Researcher: The target is a DUF1697 domain-containing protein, with this sequence: MAALGVPRHARQRLARTPQKRQHRRMTCFIALLRAINVGKRQVPMAELRMLVTGLGYGDVQSHVASGNLLFSGEGSAADVERTLDAAISERFGFPVETMVRTADQWPLYVAANPFPRESEAAPNRVLMLLSKAPPTPDAAARIAERAQAGEIVRAAGGAIWIYYADGVGRSKLSPVFIDRMIGSPATGRNISTVRKLAAMAGVAA

The starting minibinder is: SNKKNKLESDEDVLEMYDNLFSSSKGFGELLKVLEKTYDVKKEIDLDKIEIFKPFVDEMGKDDVQLVIDNYEKVKKLEQ

This is the structural model for those sequences.
């Protein structure tokens, strides 16, 4: 019979050693938020940074209103992603999805870019799309089947890349359609933003 | 012409809005400029009007023009 529970002093001794936390490995994360600051889906970037800091992440920075975060913390990218999805959605009152990667992954995305000439000539027309789950093997081909404005779609480096020959605004490759073909929620950033995030994370140098 | 650039349906305008907002950091600021300056009776020459130059440089002339040509519908989405 367990007549004695764990005494308060034993719980305090077990919980009094934050040094374990001080010696834990920290990872730099990059998080891309999907579809914020569009219409009524407002997420003020200062409030977002404060929320992320309040979750215990360090060195929180943001870049532009489309929602790009850099921060340090513990855990896997997948665990961080679930944490951010839940916290951001709760705080701002609508579902928000994030795609989280480690900063170490970012140079690999840049190197895999299948549109180097287009990136120099028209960087606002070259987008990298990251998704919650790996794209299905046929995703690029299926997305390309709807291309009506000269779009070229390639899978490279674990991401989907789209070159928008006639500009992004005229494309019929809608976010909903792209998500369906990829097999999970996705969000895109043009190559200028991708390069800027690498520089901010200190991995392009 | 403006008729070739006008999108036929609200859904097409929503697609344009979603695509541009997801891909361009300046799109929201362009909308603020248009809110204050747009006049359906005035033709805008993007090569000559300085206030639009940063948006043309970031987004490309064609996409800026597309937004302008559909601004009446875009404005309704902002409500």
């Amino acid at each position: 019979m367990a007549a004695l529970g764990v005494p308060r002093h034993a719980r305090q001794r077990l919980a009094r050693t934050p040094q374990k936390r001080q010696h834990r490995r920290m990872t730099c994360f990059i998080a891309l938020l999907r579809a914020i600051n569009v219409g009524k889906r407002q997420v003020p970037m200062a409030e977002l940074r404060m929320l992320v800091t309040g979750l215990g992440y360090g060195d929180v920075q943001s870049h532009v209103a489309s929602g790009n975060l850099l921060f340090s913390g513990e855990g896997s990218a997948a665990d961080v992603e679930r944490t951010l999805d839940a916290a951001i959605s709760e705080r701002f009152g609508f579902p928000v999805e994030t795609m989280v990667r480690t900063a170490d992954q970012w140079p690999l995305y840049v190197a895999a870019n299948p549109f180097p000439r287009e990136s120099e000539a028209a960087p606002n027309r070259v987008l990298m799309l990251l998704s919650k789950a790996p794209p299905t093997p046929d995703a690029a081909a299926r997305i390309a089947e709807r291309a009506q404005a000269g779009e070229i779609v390639r899978a490279a480096g674990g991401a989907i890349w789209i070159y928008y020959a006639d500009g992004v605004g005229r494309s019929k490759l809608s976010p909903v359609f792209i998500d369906r073909m990829i097999g999970s929620p996705a969000t895109g950033r043009n190559i200028s933003t991708v390069r800027k995030l690498a520089a901010m994370a200190g991995v392009a140098a | 012409s403006n008729k070739k650039n006008k999108l036929e349906s609200d859904e097409d305008v929503l697609e344009m809005y979603d695509n541009l907002f997801s891909s361009s950091k300046g799109f929201g600021e362009l909308l603020k400029v248009l809110e204050k300056t747009y006049d359906v009776k005035k033709e805008i020459d993007l090569d000559k009007i300085e206030i639009f130059k940063p948006f043309v440089d970031e987004m490309g002339k064609d996409d800026v023009q597309l937004v302008i040509d559909n601004y009446e519908k875009v404005k309704k989405l902002e409500q």

Modeller: All the structures and binding effects here, however plausible, are computed predictions rather than measurements.

Researcher: Does Asn5Glu+Gly60Thr+Leu66Gln in the binder favour or disfavour binding? Asn5 hydrogen-bonds to the target's Arg170, Gly60 grazes its Asn124, and Leu66, in helix 4, rests against its Gly169 and Arg170.

Modeller: It is predicted to disfavour binding, so the starting design remains the parent sequence. The mutant has no reliable placement on the target. Losing a hydrogen bond and a nonpolar contact at the same target loop may matter, but the substitutions cannot be judged separately.

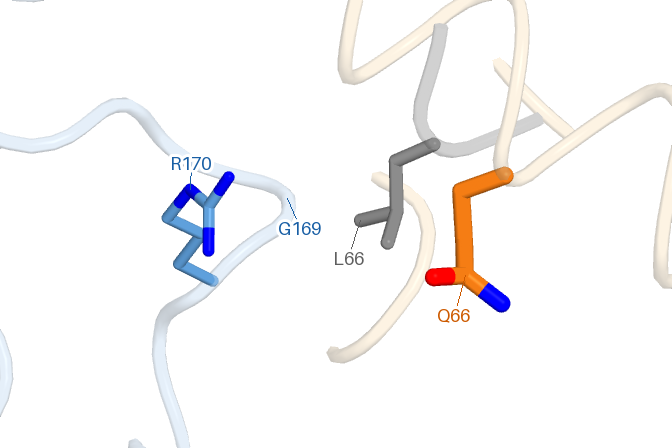
Leu66Gln beside target Gly169 and Arg170, with the old side chain in gray, the new one in orange and target residues in blue. Dashes in these pictures mark polar contacts in a single prediction; the text counts only contacts that most of the models share.

Researcher: Ser22, in binder helix 1, only brushes the target's Gly188 and Arg189. Would Ser22Phe hurt binding?

Modeller: No, it is predicted to help greatly, and it joins the parent sequence. Phe22 lies against target Arg34, Ala35 and Pro175, probably covering a surface that serine cannot reach. Other contacts shift too: binder Phe21 meets target Arg41, and the backbone of binder Glu58 bonds to target Asn190, while the binder's Tyr17 and Met59 lose hydrogen bonds.

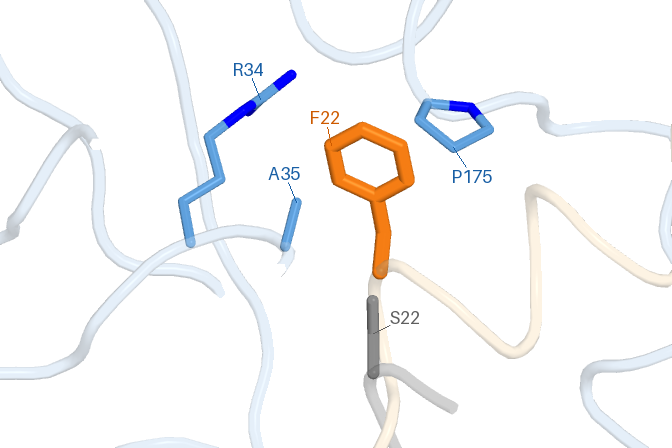
Ser22Phe with target Arg34, Ala35 and Pro175.

Researcher: Would Glu29Val+Met59Tyr+Asp63Leu be worth keeping? Glu29 and Met59 skim target Ala65 and Asn124, respectively. Asp63, in helix 4, touches target Gly167 and hydrogen-bonds to the backbone of target Val168 and Gly169.

Modeller: No, predicted binding declines sharply, and no convincing bound arrangement emerges. Leucine's side chain cannot accept hydrogen bonds as aspartate's does, which makes Asp63Leu a suspect, although the other substitutions could contribute.

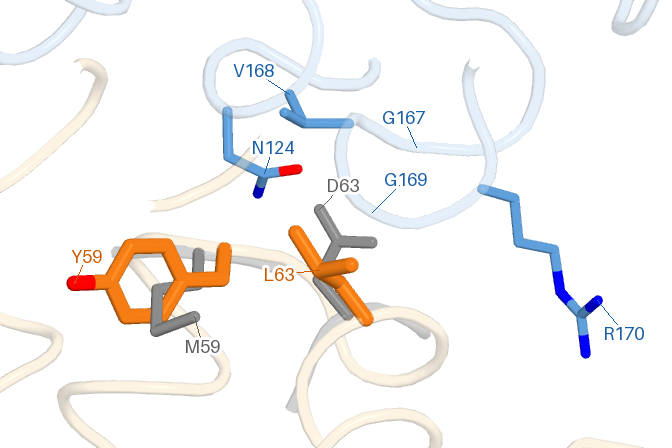
Asp63Leu and Met59Tyr laid onto the parent's pose, with target Asn124 and Gly167 through Arg170.

Researcher: Quick check on Gly28Ile+Glu29Thr+Asp57Glu. The old contacts are all faint: Gly28 with target Asn37 and Val38, Glu29 with target Ala65, and Asp57 with target Asn124. Gain, loss, or wash?

Modeller: A predicted loss. Ile28 just grazes target Asn37, while Thr29 and Glu57 hold no lasting contact. Some new packing appears along binder helix 1, but binder Phe27 leaves target Val38 and the bond to target Asn190 disappears. The substitutions may change how the binder sits.

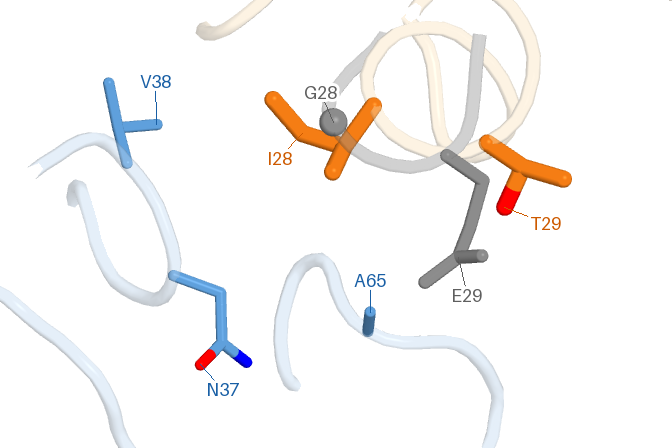
Gly28Ile and Glu29Thr with target Asn37, Val38 and Ala65.

Researcher: Glu58, in binder helix 3, hydrogen-bonds through its backbone to target Asn190. Is Glu58Arg favourable or unfavourable?

Modeller: Unfavourable, as modelled. Arg58 only skims target Val64, Asn124 and Asn190, and binder Lys25 loses its packing against target Val64, though hydrogen bonds form elsewhere. Since the original bond uses the backbone, the charge reversal probably acts indirectly, perhaps by shifting the helix.

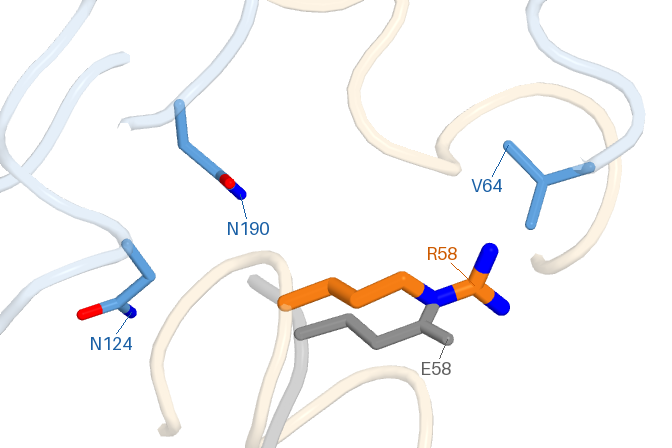
Glu58Arg with target Val64, Asn124 and Asn190.

Researcher: Would Asp18Leu hurt how the binder sticks? Asp18, in helix 1, sits against the target's Pro175.

Modeller: Yes, it is predicted to hurt badly, leaving no dependable docking position. Leucine might seem a natural partner for a proline ring, but aspartate's small size or charge may suit this spot better. That contact alone does not explain so large a drop.

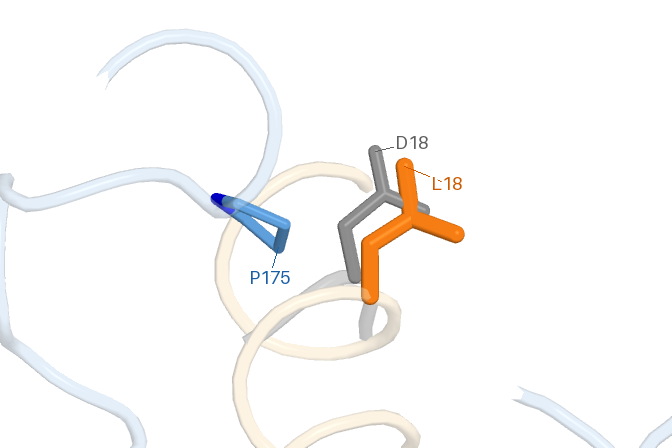
Asp18Leu laid onto the parent's pose, with target Pro175.

Researcher: Binder Asn19 nestles against target Val168 and hydrogen-bonds to the target backbone at Val168 and Ser171. If Asn19Tyr were adopted, would it be worth keeping?

Modeller: No, computed binding falls steeply, and the mutant cannot be placed with confidence. A small amide can both donate and accept hydrogen bonds close against a loop. Tyrosine's ring is probably too bulky to fit there and reproduce them.

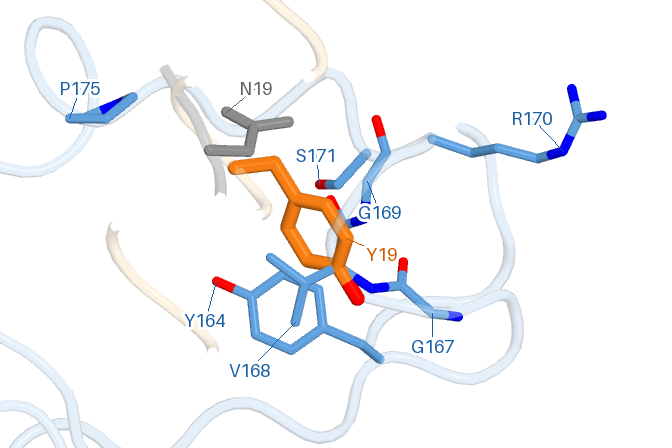
Asn19Tyr laid onto the parent's pose, with target Tyr164, Gly167 through Ser171, and Pro175.

Researcher: Lys32, in binder helix 2, makes only glancing contact with target Gln42. Is Lys32Thr a gain, a loss, or a wash?

Modeller: A large predicted loss, with no trustworthy bound structure. The contacts do not account for it. Threonine suits helices less well than lysine, so an effect on the binder's own fold is possible.

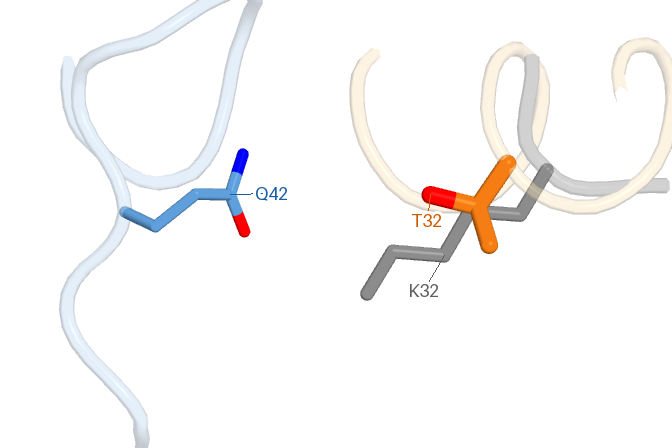
Lys32Thr with target Gln42.

Researcher: Comment on whether Val56Ser favours or disfavours binding. Val56, in helix 3, lightly touches target Asn124.

Modeller: It does neither in the predictions, so the parent sequence keeps valine. Ser56 has the same faint contact, which suggests that neither side chain contributes much to the interface.

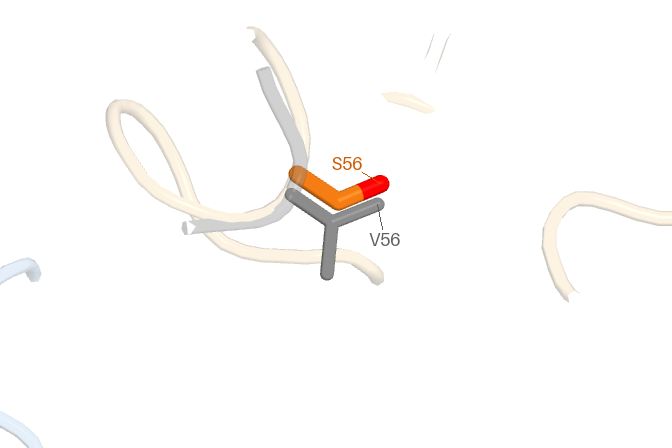
Val56Ser, with no target residue near enough to be drawn.

Researcher: Would Asp12Glu+Phe21Tyr+Asp63Ala weaken binding? Asp12 forms a salt bridge with target Lys172, Phe21 lies against target Ala35, Val38 and Arg41, and Asp63 bonds to the target backbone at Val168 and Gly169.

Modeller: Yes, it is expected to weaken it severely, and the mutant's placement is uncertain. Alanine removes the carboxylate at position 63, glutamate lengthens a salt-bridge partner, and tyrosine brings a hydroxyl to a largely nonpolar contact. Any of these could be costly.

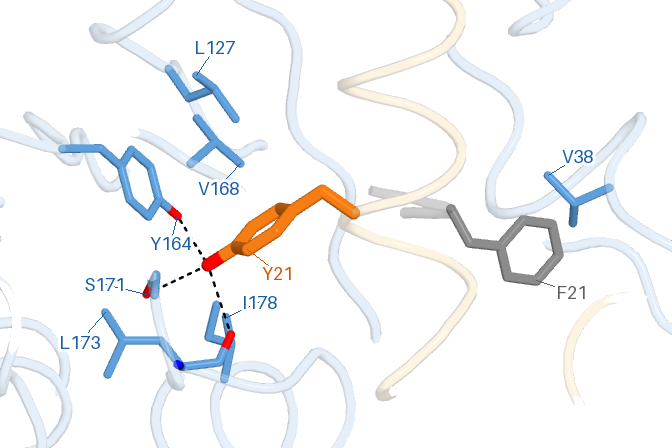
Phe21Tyr with target residues including Val38, Leu127, Tyr164 and Val168.

Researcher: Lys25, in the binder loop after helix 1, leans on target Val64 and hydrogen-bonds to target Thr193. Would Lys25Thr be worth adopting?

Modeller: Yes, predicted binding improves, and Thr25 joins Phe22 in the parent sequence. Threonine settles against target Ser66 instead. A short side chain may fit this turn better, and it has less flexibility to give up on binding than lysine does.

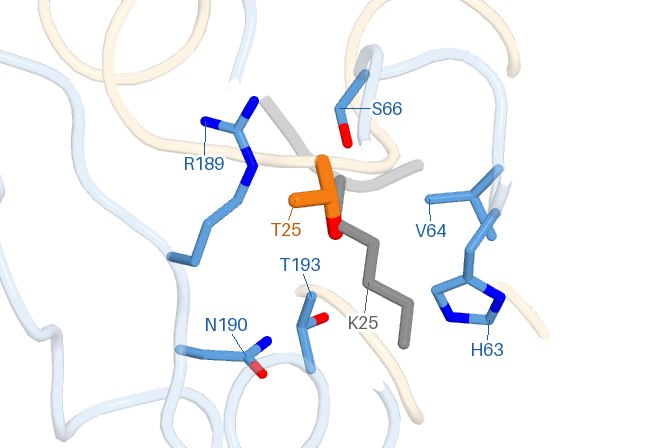
Lys25Thr with target residues including Val64, Ser66 and Thr193.

Researcher: Gain, loss, or wash for Asp18Tyr+Gly60Asn+Asp63Gln? Asp18 contacts target Pro175, Gly60 brushes target Asn124 from a loop, and Asp63 fits against target Gly167 and Val168 while bonding to that loop's backbone.

Modeller: A heavy loss is predicted, with no well-defined complex. Glutamine can still form hydrogen bonds, but it is longer than aspartate and uncharged, so it may match the target loop poorly. With positions 18 and 60 also changed, the cause stays open.

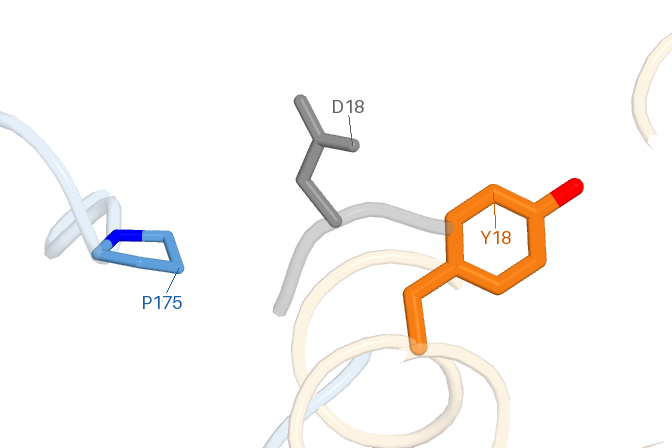
Asp18Tyr laid onto the parent's pose, with target Pro175.

Researcher: Does Met16Leu+Asp18Tyr+Asn19Gln, all in helix 1, favour binding or disfavour it? Met16 rests on target Gly169 and Asp18 on target Pro175, while Asn19 bonds to the target backbone at Val168 and Ser171.

Modeller: It disfavours binding, by prediction. Leu16 keeps the old contact, Tyr18 hardly meets the proline, and Gln19 bonds to the backbone of target Val168, Ser171 and Leu173. Binder Phe21 loses its packing with target Ala35, as does binder Asp63 with target Val168. The extra hydrogen bonding may not make up for a looser fit.

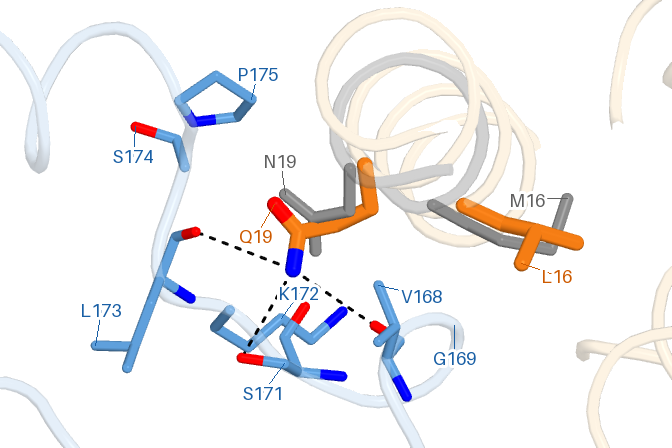
Asn19Gln and Met16Leu with target Val168, Gly169 and Ser171 through Pro175.

Researcher: Would Phe21Leu+Phe22Tyr+Val40Pro hurt? Phe21 contacts target Ala35, Val38 and Arg41, and Phe22 covers target Arg34, Ala35 and Pro175. Val40, in a binder loop, has no persistent target contact.

Modeller: No, it is predicted to help, and this mutant becomes the parent sequence. Leu21 retains target Ala35 and Val38, Tyr22 covers the same patch as before, and Pro40 stays off the interface. The backbones of binder Asp57 and Gln79 gain hydrogen bonds to target Asn124 and Lys40, respectively. Leucine may fit more neatly, or proline may stiffen its loop, but neither effect is isolated.

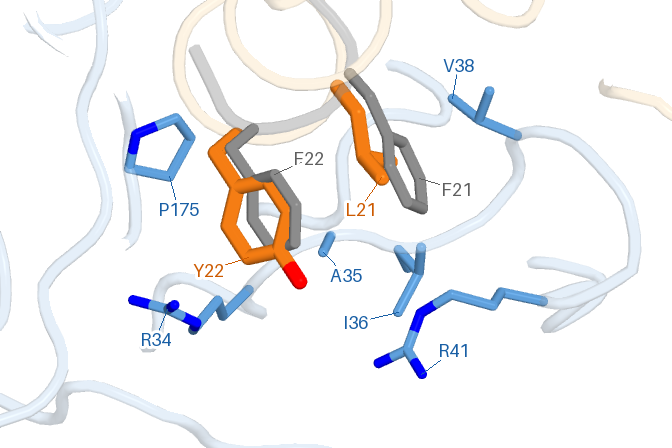
Phe22Tyr and Phe21Leu with target residues including Arg34, Ala35, Val38, Arg41 and Pro175.

Researcher: With binder Tyr22 against target Arg34, Ala35 and Pro175, would the reversal Tyr22Phe be worth keeping?

Modeller: Not especially; predicted binding barely changes, so tyrosine stays. Phenylalanine touches the same residues, although binder Asp57 loses its bond to target Asn124. The hydroxyl appears dispensable, which points to Phe21Leu, Val40Pro or both as the source of the preceding gain.

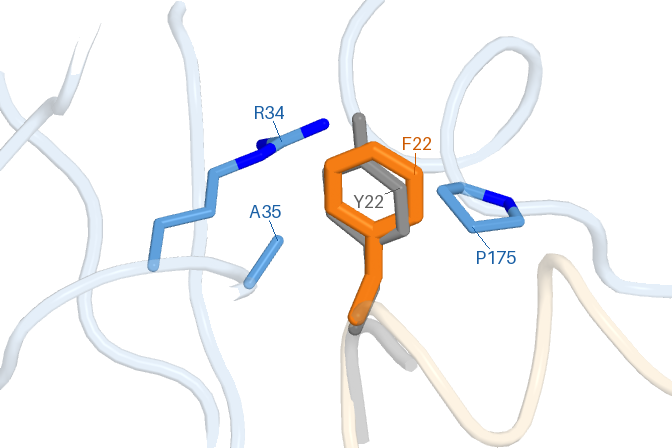
Tyr22Phe with target Arg34, Ala35 and Pro175.

Researcher: Tyr22Gln replaces the ring on that same target patch with an amide. Gain, loss, or wash?

Modeller: A wash, as computed, and the parent sequence is unchanged. Gln22 still reaches target Arg34, Ala35 and Pro175, and adds a hydrogen bond to the arginine. Taking serine, phenylalanine, tyrosine and glutamine together, reach seems to matter more here than an aromatic ring.

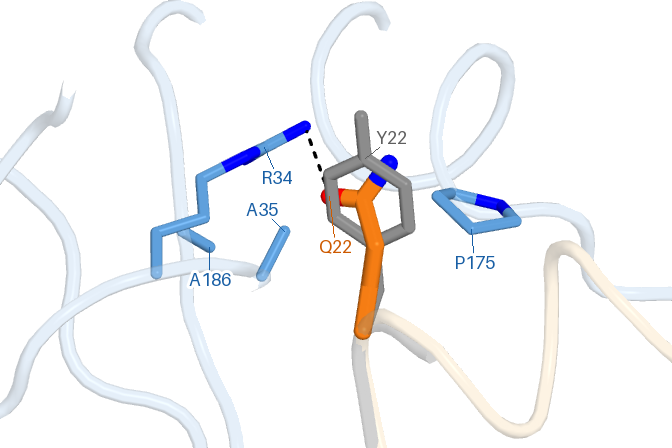
Tyr22Gln with target Arg34, Ala35, Pro175 and Ala186.

Researcher: Glu15, in binder helix 1, lies along target Lys172 and forms a salt bridge with it. Does Glu15Asp favour or disfavour binding?

Modeller: It is predicted to disfavour binding. Asp15 keeps the salt bridge but loses the packing. Elsewhere, a hydrogen bond to target Thr193 appears and the one to target Asn124 goes. Since the charge is unchanged, glutamate's extra methylene probably matters, letting it lie against the lysine.

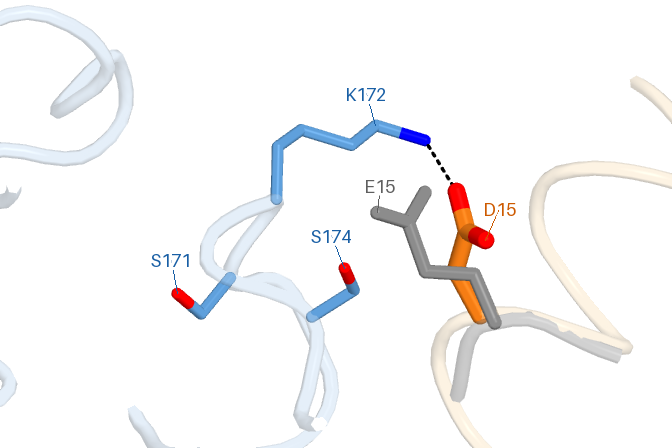
Glu15Asp with target Ser171, Lys172 and Ser174.

Researcher: Which design ranks best overall?

Modeller: The one carrying Phe21Leu+Ser22Tyr+Lys25Thr+Val40Pro relative to the start. It is predicted to bind far better than the starting design, with a confidently modelled interface. Its sequence is: SNKKNKLESDEDVLEMYDNLLYSSTGFGELLKVLEKTYDPKKEIDLDKIEIFKPFVDEMGKDDVQLVIDNYEKVKKLEQ

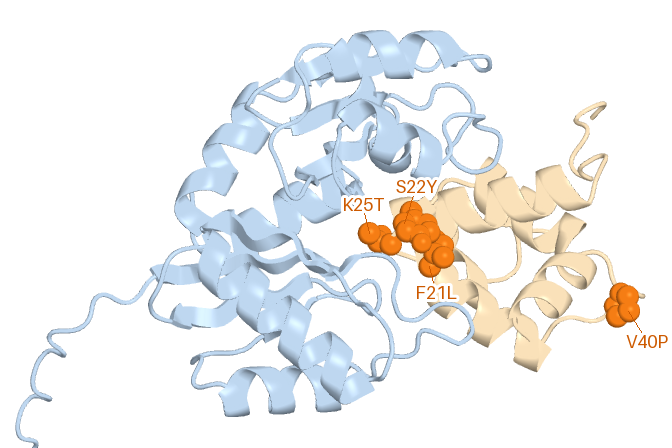
The whole final complex, with the target in pale blue, the binder in pale orange and side chains that differ from the start as orange spheres.

Researcher: What does this target want from a binder?

Modeller: The predictions favour an interface carried mainly by binder helix 1, supported by helix 4. Binder position 22 does best with a side chain long enough to reach target Arg34, Ala35 and Pro175, and phenylalanine, tyrosine and glutamine serve about equally. Nearby, the binder's Tyr17, Leu21 and Phe27 offer nonpolar surface to target Val38, and a compact threonine at binder position 25 fits against target Ser66 and Thr193.

Along the target loop from Gly167 to Lys172, the favoured design pairs short polar side chains, binder Asn19 and Asp63, with the exposed backbone, and surrounds them with its nonpolar Met16, Leu20 and Leu66. Acidic groups meet the target's positive charges: binder Asp12 and Glu15 at target Lys172, and binder Asp62 at target Arg125.

The predictions argue against shortening binder Glu15, or placing leucine at binder position 18, tyrosine at 19, threonine at 32 or arginine at 58. Every mutant replacing Asp63 also fares far worse, though always alongside other substitutions. Overall, they favour preserving the close polar fit to the target's loop while extending the binder's reach over the patch around target Ala35.